Engineer: The surface our minibinder covers on rubrerythrin from Anaerofustis is helical, with aromatic and aliphatic side chains lying among charged ones.

The target sequence is: MEFKNSQTVKNLMSSFVGESGVYQRYSYYAKRANKDGFKYIEDIFNETALNELYHAKRFMFLINKELPGEKIMVDQADYPVFYGTTLENLKSAALGEYEEAYEIYPTFANTAREEGFKEVATYFDLISDVEKFHHKRYDTLAQEVERGYFHREGDCDWICLKCGHHHKGPNPPKVCPICDHSEAYFKPICPSGN

The starting binder, 92 residues long, is: NAGFSEAQEELKYEMLEIFSRGLWRAAVELGDDGDEAKDEIFDRLFELAREMDDSASSSDGSERARALVEEMATFVEELLAEQIREHRARNQ

Co-folded model of the target and the binder:
């Protein structure tokens, strides 16, 4: 199969566009998490957005390697549009990552193998594994926010993201005694509790 | 993914966490000077994850998977130490 005529090149272009959109959405979700008082979740959204930016780069460079300067038509693709509260954003992100990890990218990997593009298939398989990791991360954070992010049933170590102060207890301090930052700047360093 | 035990799947998640944290550390600690380090971390992940997948069904697949996670962790730590040293040298 000629690469320029393949479904695989369309799937690469669709994935480049999709990952670029995910980067933007997660940047918006990061700002919302900061506004909602979840500094650690803001950091996770920004960290994950950086992963997606590099996924997008890899997809674009796989096309450019063979077809520099060409235009690729994307047909029959859809992309999520959502923005809400931090909890809603986490749930939306977890769902999108699940679809990429278990449905979209495995399908694109199989298409690439069928069309004879083994290297491309390997990238879709590996990136689908990264999206499983993203899904698990967002799903866990969503459950923690839904249950009350700043409370644990037993003692937990809480670390101030700004100055590194450690606090032991079921809740972080309302105000860090060292740097005066609010509870929003604390993350738990204990297992996700019930 | 196919042929992975539960233990091997957890080891792949560990490798992906090291990757994600390493990429972020490169961005934070090196700024614009970190672009090459980020490319190297991404390429190394692909090499080691491919090796992990290739060895998944071998009799020593779990032991190999742990060794590959350790290789990723060592690579990221040594690369960032080197790049920070070079960054300081260029900015003196």
């Amino acid at each position: 199969m000629e690469f320029k005529n393949s479904q695989t090149v369309k799937n690469l272009m669709s994935s480049f566009v999709g990952e670029s959109g995910v980067y933007q959405r997660y940047s918006y979700y990061a700002k919302r998490a900061n506004k909602d008082g979840f500094k650690y979740i803001e950091d996770i959204f920004n960290e994950t957005a950086l992963n997606e930016l590099y996924h997008a780069k890899r997809f674009m460079f796989l096309i450019n390697k063979e077809l520099p300067g060409e235009k690729i038509m994307v047909d029959q693709a859809d992309y999520p549009v959502f923005y809400g509260t931090t909890l809603e954003n986490l749930k939306s992100a977890a769902l999108g990552e699940y679809e990429e990890a278990y449905e979209i990218y495995p399908t694109f990997a199989n298409t690439a193998r069928e069309e004879g593009f083994k290297e491309v298939a390997t990238y879709f398989d590996l990136i689908s594994d990264v999206e499983k990791f993203h899904h698990k991360r967002y799903d866990t954070l969503a459950q923690e926010v839904e249950r009350g992010y700043f409370h644990r049933e037993g003692d937990c170590d809480w670390i101030c993201l700004k100055c590194g102060h450690h606090h032991k207890g079921p809740n972080p301090p309302k105000v860090c005694p060292i740097c005066d930052h609010s509870e929003a700047y604390f993350k738990p360093i204990c297992p996700s509790g019930n | 993914n196919a042929g992975f035990s539960e233990a091997q799947e957890e080891l792949k998640y560990e490798m992906l966490e090291i990757f994600s944290r390493g990429l972020w550390r490169a961005a934070v600690e090196l700024g614009d000077d970190g672009d090459e380090a980020k490319d190297e971390i991404f390429d190394r992940l692909f090499e080691l994850a491919r090796e992990m997948d290739d060895s998944a069904s071998s009799s020593d697949g779990s032991e190999r998977a742990r060794a590959l996670v350790e290789e990723m962790a060592t690579f990221v730590e040594e690369l960032l130490a080197e790049q920070i040293r070079e960054h300081r040298a260029r900015n003196q």

Analyst: Every structure and outcome here is a model's prediction, and none comes from an experiment. The binder's first helix lies against target residues including Glu47, Asp129 and Phe133, and its second against Tyr54, Arg58 and Leu126. All changes are in the binder, and each mutant is compared with the parent sequence, the best design so far.

Engineer: Is the mutant with Ser20Glu, Asp39Leu and Leu45Pro worth pursuing for binding?

Analyst: No, it is predicted to bind far worse. In the parent sequence, Ser20 hydrogen-bonds to target Glu47 and Asn51, and Asp39 forms a salt bridge with target Lys57. The mutant cannot be placed reliably. Plausibly glutamate repels Glu47, leucine forfeits the charge pair and proline disrupts the second helix.

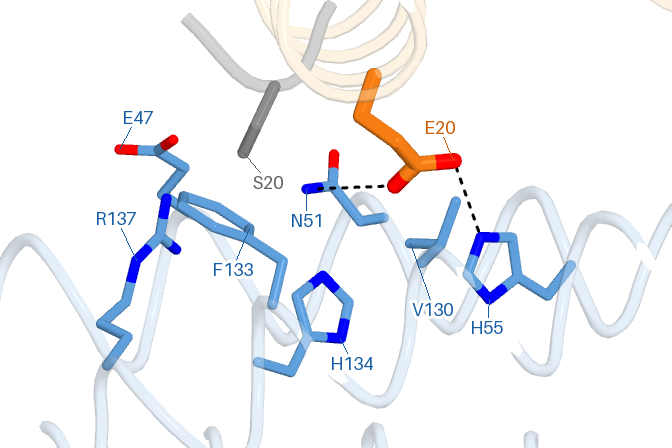
Ser20Glu near target Glu47 and Asn51, with the old side chain gray, the new one orange and target residues blue. Each close-up shows one of several predicted models, with close polar atoms joined by dashes; only those that persist from model to model count as bonds in the text.

Engineer: How would you tag Leu16Gly with Phe42Asp: better, worse or tie?

Analyst: Worse, as modelled, with no dependable pose. Binder Leu16 normally rests on target Asp129, Val130 and Phe133, and binder Phe42 on target Tyr54, His55 and Arg58. Stripping hydrophobic bulk from both helices probably costs that packing.

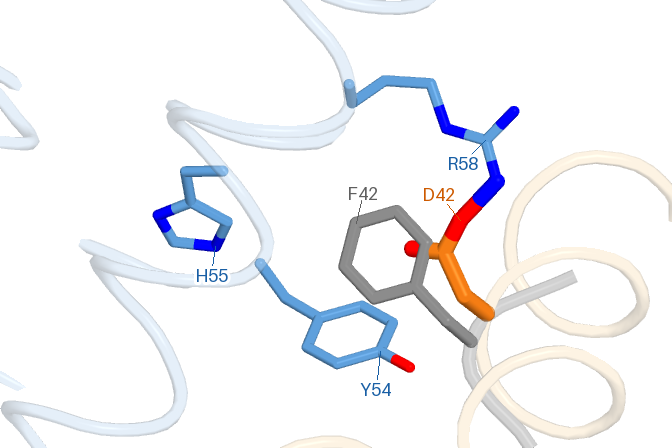
Phe42Asp beside target Tyr54, His55 and Arg58.

Engineer: Are Asn1Gln, Trp24Arg, Lys38Ala and Ser59Gly harmful or helpful to the complex?

Analyst: Harmful, by prediction. Binder Trp24 lies against target Asn46 and Glu47, whereas arginine gains a salt bridge to Glu47 but leaves Asn46. Binder Ala38 still meets target Tyr54, and neither new loop residue holds a contact. Some packing even appears elsewhere, so the contacts don't readily explain the decline.

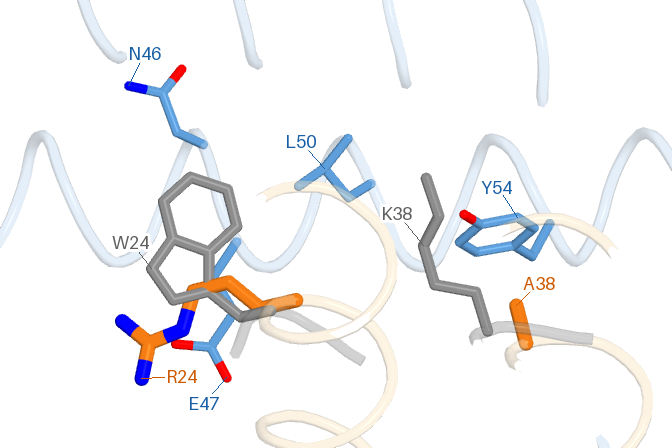
Trp24Arg and Lys38Ala with target Asn46, Glu47 and Tyr54.

Engineer: Is Lys12Arg with Glu17Ile, Phe46Trp and Arg50Glu worth pursuing?

Analyst: No, expected binding is much weaker, and the binder's placement is uncertain. In the parent sequence, Lys12 pairs with target Asp129, Glu17 leans on target Phe133, and Arg50 grazes target Thr122. Binder Phe46 sits against target Tyr123, Leu126 and Ile127, where tryptophan may be too large, though any of the four could be responsible.

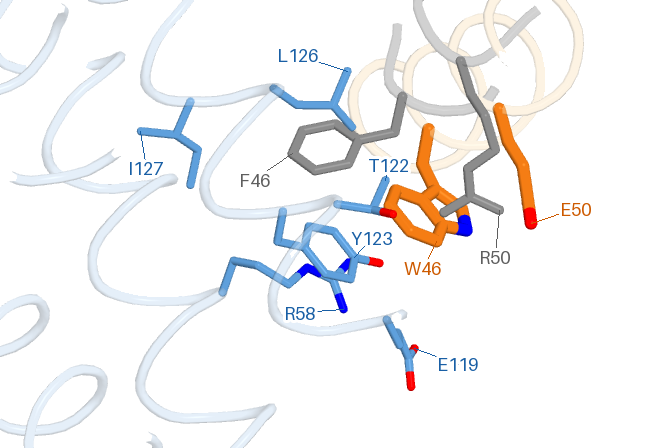
Phe46Trp and Arg50Glu near target Thr122, Tyr123, Leu126 and Ile127.

Engineer: Better, worse or tie for Phe42Leu with Arg50Leu?

Analyst: Worse, by a wide predicted margin, and no trustworthy pose emerges. Binder Arg50 has little contact to lose, so suspicion falls on position 42. Leucine is hydrophobic but lacks the flat ring that phenylalanine offers target Tyr54 and Arg58.

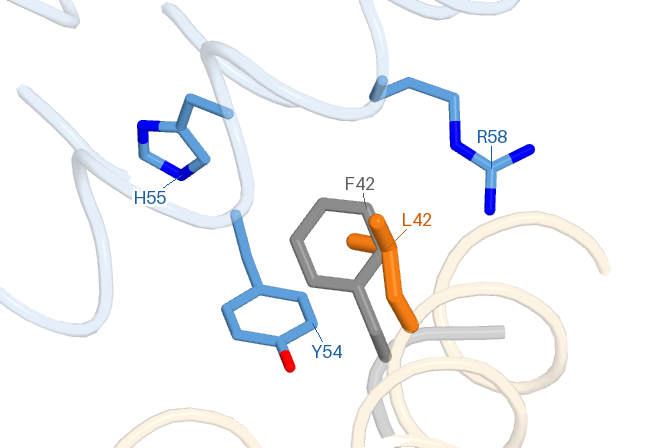
Phe42Leu beside target Tyr54, His55 and Arg58.

Engineer: Do Tyr13Phe, Phe42Trp and Arg50Tyr harm or help the complex?

Analyst: They help greatly in the prediction, and this becomes the parent sequence. Binder Phe13 keeps target Lys132 and Lys136 and adds Phe133. Binder Trp42 keeps target Tyr54 and Arg58, leaves His55, and reaches Tyr123, Leu126 and Ile127. Binder Tyr50 makes no lasting contact. Broader hydrophobic packing may outweigh the salt bridges lost to target Lys57 and Arg58, but no single change can take the credit.

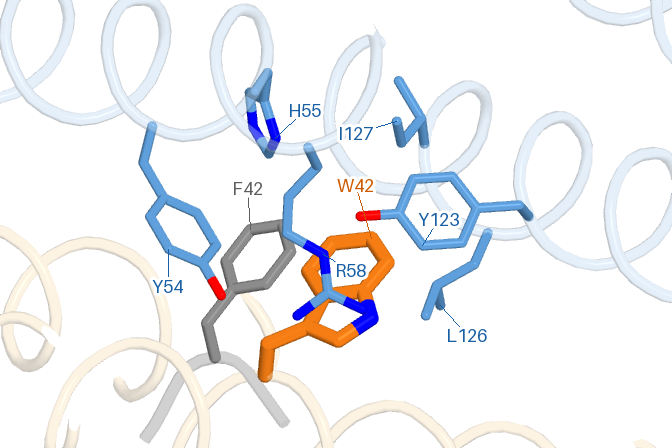
Phe42Trp among target Tyr54, Arg58, Tyr123, Leu126 and Ile127.

Engineer: Should we pursue Lys12Glu with Leu23Gly, Asp43Pro and Ala49Met?

Analyst: No, modelled binding falls sharply, leaving no reliable pose. Binder Glu12 would face the like charge of target Asp129, and glycine removes the side chain resting on target Asn51 and Tyr54. Proline may bend the second helix, while methionine adds bulk near target Leu126.

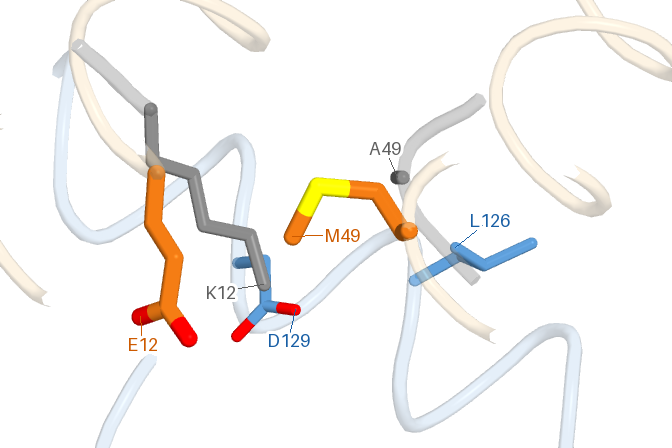
Lys12Glu and Ala49Met near target Leu126 and Asp129.

Engineer: Which tag fits Lys12Asn, Leu16Tyr and Leu45Val: better, worse or tie?

Analyst: Far worse, as computed, and the binder finds no settled position. Asparagine cannot keep the salt bridge to target Asp129. Tyrosine may crowd target Val130 and Phe133, and valine may fall short of target Leu126, which binder Leu45 reaches.

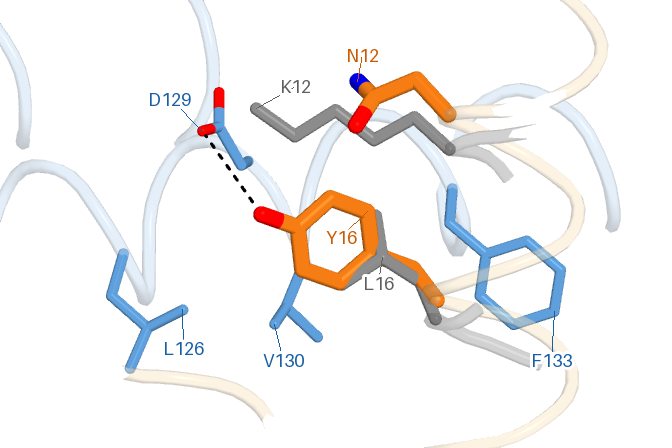
Leu16Tyr and Lys12Asn with target Asp129, Val130 and Phe133.

Engineer: Is Lys12Arg with Asp35Tyr harmful or helpful?

Analyst: Very harmful, the prediction says, with no dependable placement. Tyrosine removes the charge that pairs binder Asp35 with target Lys57. Arginine stays positive, but its broader tip may fit target Asp129 less well than lysine does. Either or both could matter.

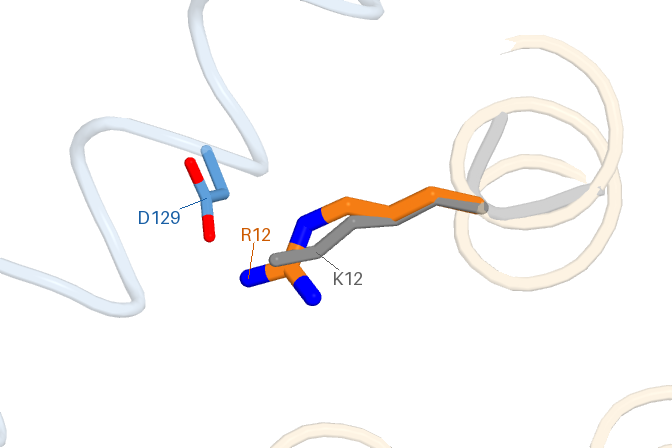
Lys12Arg beside target Asp129, with the mutant laid onto the pose of the parent sequence.

Engineer: Is Trp24Tyr with Trp42Phe worth pursuing for binding?

Analyst: Yes, it is predicted to bind better, and both changes carry forward. Binder Tyr24 covers target Asn46, Glu47 and Leu50, where tryptophan meets only Glu47. The restored Phe42 keeps all of tryptophan's target partners, suggesting the larger ring is unnecessary. Salt bridges also form from binder Arg21 to target Asp43, and from the binder's own Asp43 to target Arg58.

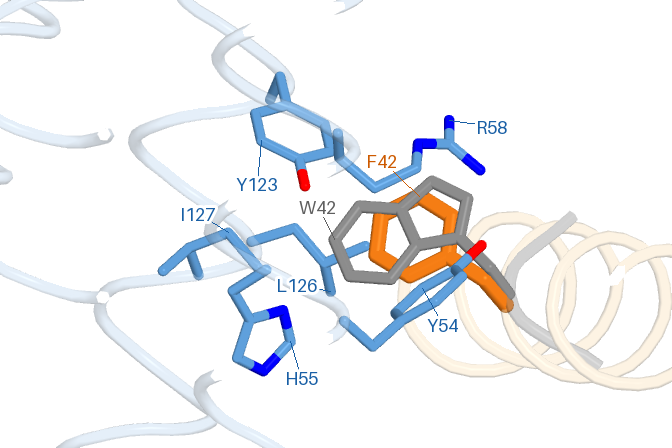
Trp42Phe among target Tyr54, Arg58, Tyr123, Leu126 and Ile127.

Engineer: Tag Phe19Tyr with Asp35Glu, Tyr50Arg and Asp54Ala as better, worse or tie.

Analyst: Better, as modelled, so this is now the parent sequence. Binder Tyr19 stays against target Val130 and, with its added hydroxyl, hydrogen-bonds to target His55, which phenylalanine only rests against. Binder Glu35 preserves the salt bridge to target Lys57, binder Arg50 skims target Thr122, and binder Ala54 stays clear. Binder Asp39 also gains a backbone hydrogen bond with target Tyr54. The hydroxyl is an appealing explanation, but it isn't tested alone.

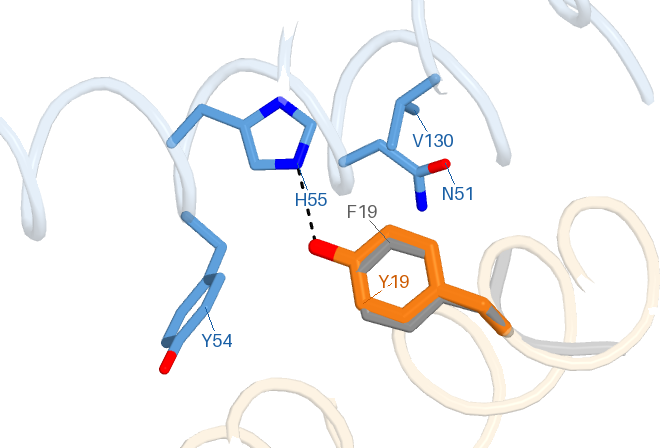
Phe19Tyr near target His55 and Val130.

Engineer: Are Phe42Tyr, Tyr19Val, Phe46Val and Ala49Leu harmful or helpful together?

Analyst: Harmful to predicted binding. Binder Val19 loses target His55 and Val130, and binder Val46 keeps target Leu126 but loses Thr122. Binder Tyr42 picks up a hydrogen bond to target His55, while position 49 still only brushes target Leu126. Several first-helix contacts also disappear. Shrinking two aromatic residues probably costs more than the new bond returns.

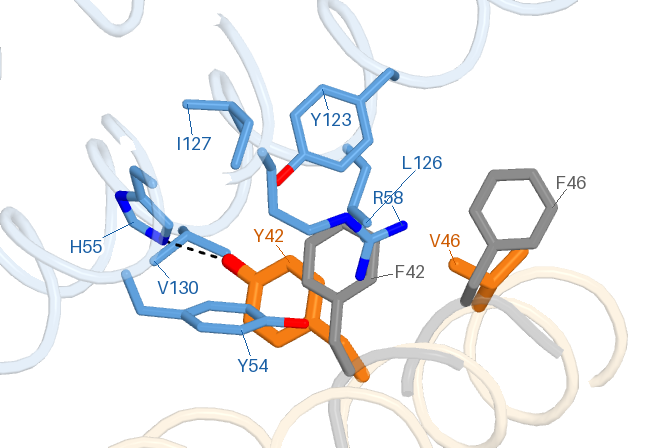
Phe42Tyr and Phe46Val with target Tyr54, His55, Tyr123 and Leu126.

Engineer: Is there reason to pursue Lys38Gln with Arg50Glu and Ala89Arg?

Analyst: Not for binding, which is predicted to be about the same, so the parent sequence stays. Binder Gln38 retains lysine's packing and backbone hydrogen bond with target Tyr54, suggesting the charge is dispensable. Binder Glu50 and third-helix Arg89 hold no contact with the target.

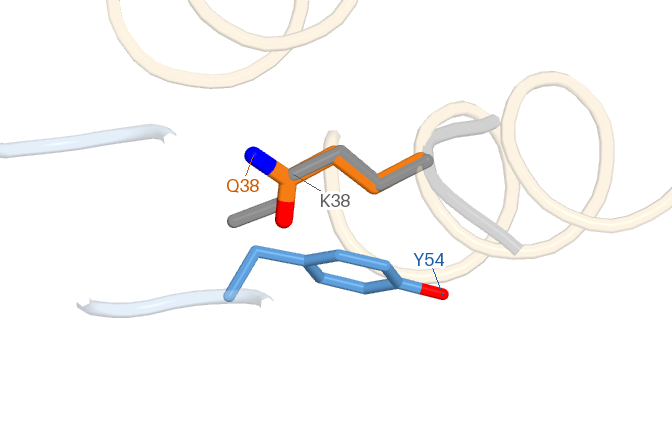
Lys38Gln beside target Tyr54.

Engineer: Is Glu17Val with Ala49Val better, worse or a tie?

Analyst: Much worse, by prediction. Binder Val17 still meets target Phe133, and binder Val49 now presses on target Leu126. However, binder Ser20 loses its backbone hydrogen bond with target Asn51 and its bond to Arg137, while binder Leu16 leaves target Asp129. The branched valines may shift how the helices sit, though their separate effects are unknown.

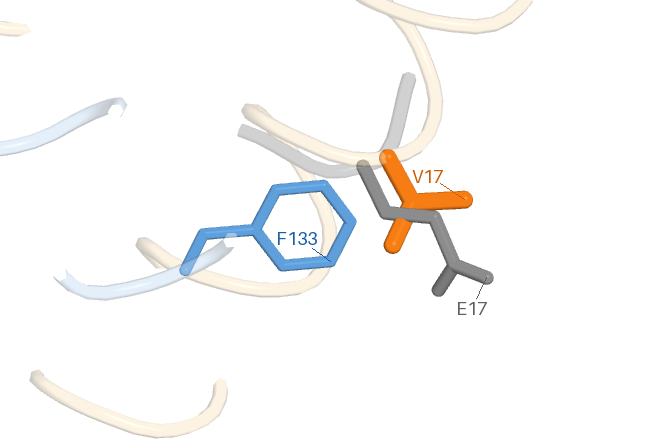
Glu17Val beside target Phe133.

Engineer: Does Phe13Asp with Leu23Ile harm or help?

Analyst: Neither, as the computed effect is roughly neutral, and the parent sequence stands. Binder Asp13 gives up target Lys132 and Phe133 but forms a salt bridge with Lys136, which may compensate. Binder Ile23 meets target Asn51 and Tyr54 just as leucine does.

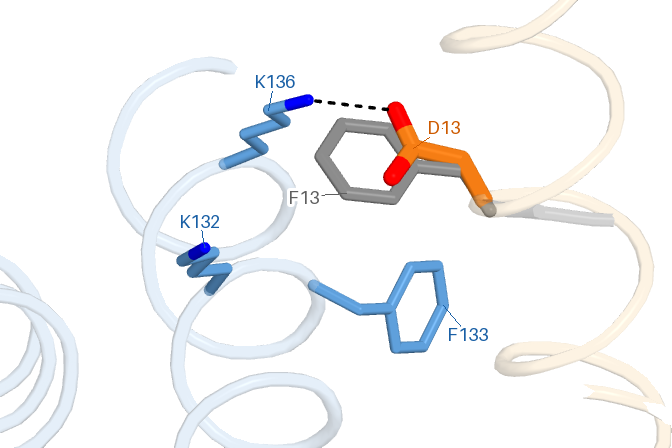
Phe13Asp near target Lys132, Phe133 and Lys136.

Engineer: Are Arg21Ser, Tyr24Thr and Asp39Glu worth pursuing together?

Analyst: No, they are expected to weaken binding. Binder Ser21 loses arginine's salt bridges to target Asp43 and Glu47. Binder Thr24 gains hydrogen bonds to target Asn51 and the Glu47 backbone, but uncovers Asn46 and Leu50. Binder Glu39 drops the salt bridge to target Arg58 despite keeping its charge. The new bonds apparently cannot offset these losses.

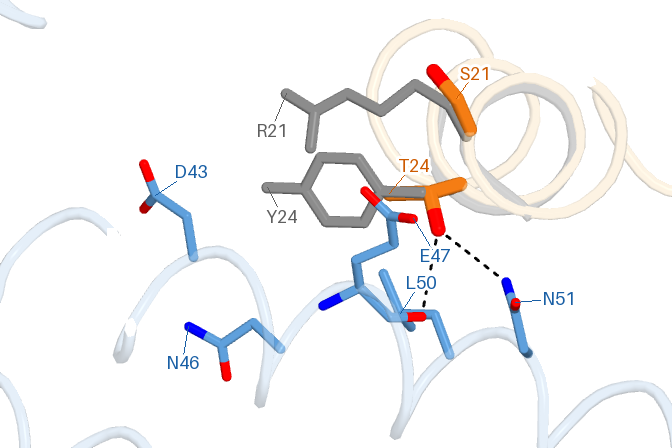
Tyr24Thr and Arg21Ser with target Asp43, Asn46, Glu47, Leu50 and Asn51.

Engineer: What tag goes on Glu6Ala, Lys38Gln, Glu40Asp and Arg50Glu: better, worse or tie?

Analyst: A predicted tie, so none is kept. Binder Gln38 again preserves the contacts with target Tyr54, and the other new residues stay off the target. Binder Phe46 adds packing against target Tyr123 without evident benefit.

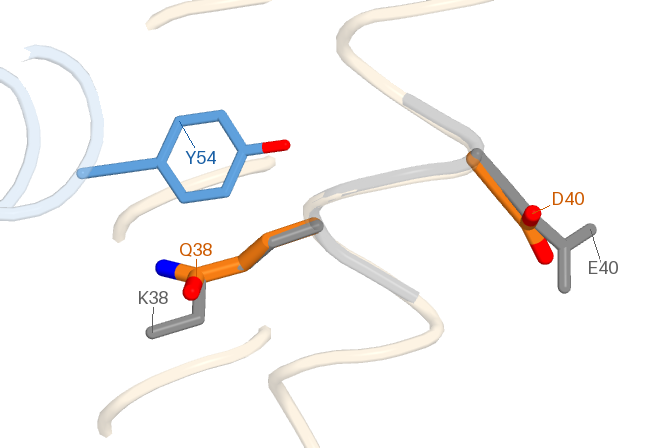
Lys38Gln and Glu40Asp with target Tyr54.

Engineer: Are Ser5Thr, Arg44Val and Glu71Arg harmful or helpful to the complex?

Analyst: Neither, with modelled binding about level and the parent sequence retained. None of these positions engages the target steadily before or after, which probably explains the indifference.

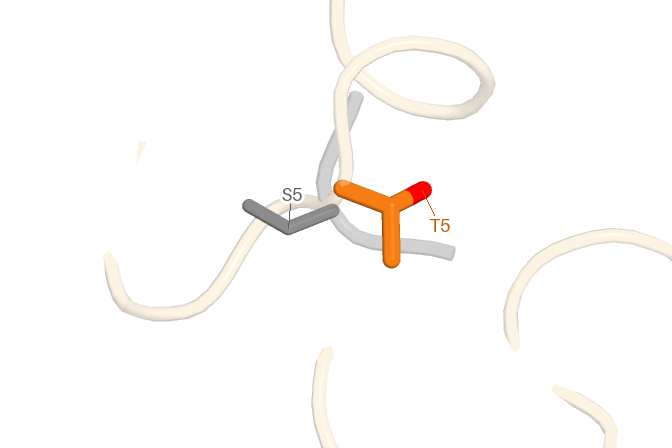
Ser5Thr, with no target residue close enough to be drawn.

Engineer: Which design comes out best overall?

Analyst: The one that differs from the start by Tyr13Phe, Phe19Tyr, Trp24Tyr, Asp35Glu and Asp54Ala, with positions 42 and 50 back at their starting residues. It is predicted to bind far better than the start, with a confidently modelled interface.

Its sequence is: NAGFSEAQEELKFEMLEIYSRGLYRAAVELGDDGEEAKDEIFDRLFELAREMDASASSSDGSERARALVEEMATFVEELLAEQIREHRARNQ

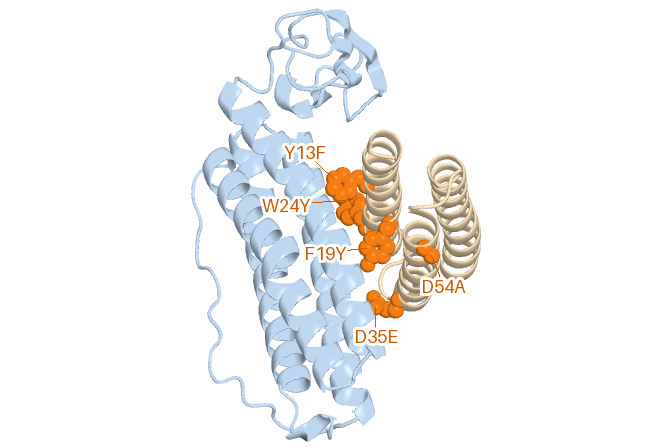
The whole final complex, with the target pale blue, the binder pale orange and side chains that differ from the start as orange spheres.

Engineer: What does this target want from a binder?

Analyst: The predictions favor a hydrophobic centre, with binder Leu16 against target Val130 and Phe133, phenylalanine or tryptophan at 42 spanning target Tyr54 and Leu126, and binder Leu45 and Phe46 alongside. They also favor tyrosines at 19 and 24, facing target His55 and Leu50 respectively, and leucine or isoleucine at 23.

Around that centre they favor matched polar partners: binder Ser20 for target Glu47, Asn51 and Arg137, binder Lys12 for target Asp129, binder Arg21 for target Asp43 and Glu47, and acids at binder 35, 39 and 43 for target Lys57 and Arg58. Binder positions 13, 38 and 50 look more tolerant.

They disfavor prolines or glycines in the contacting helices, small replacements for the rings at 19, 24, 42 and 46, and substitutions at 12, 17 or 49. Every mutant combines changes, so each preference for a single position remains an inference.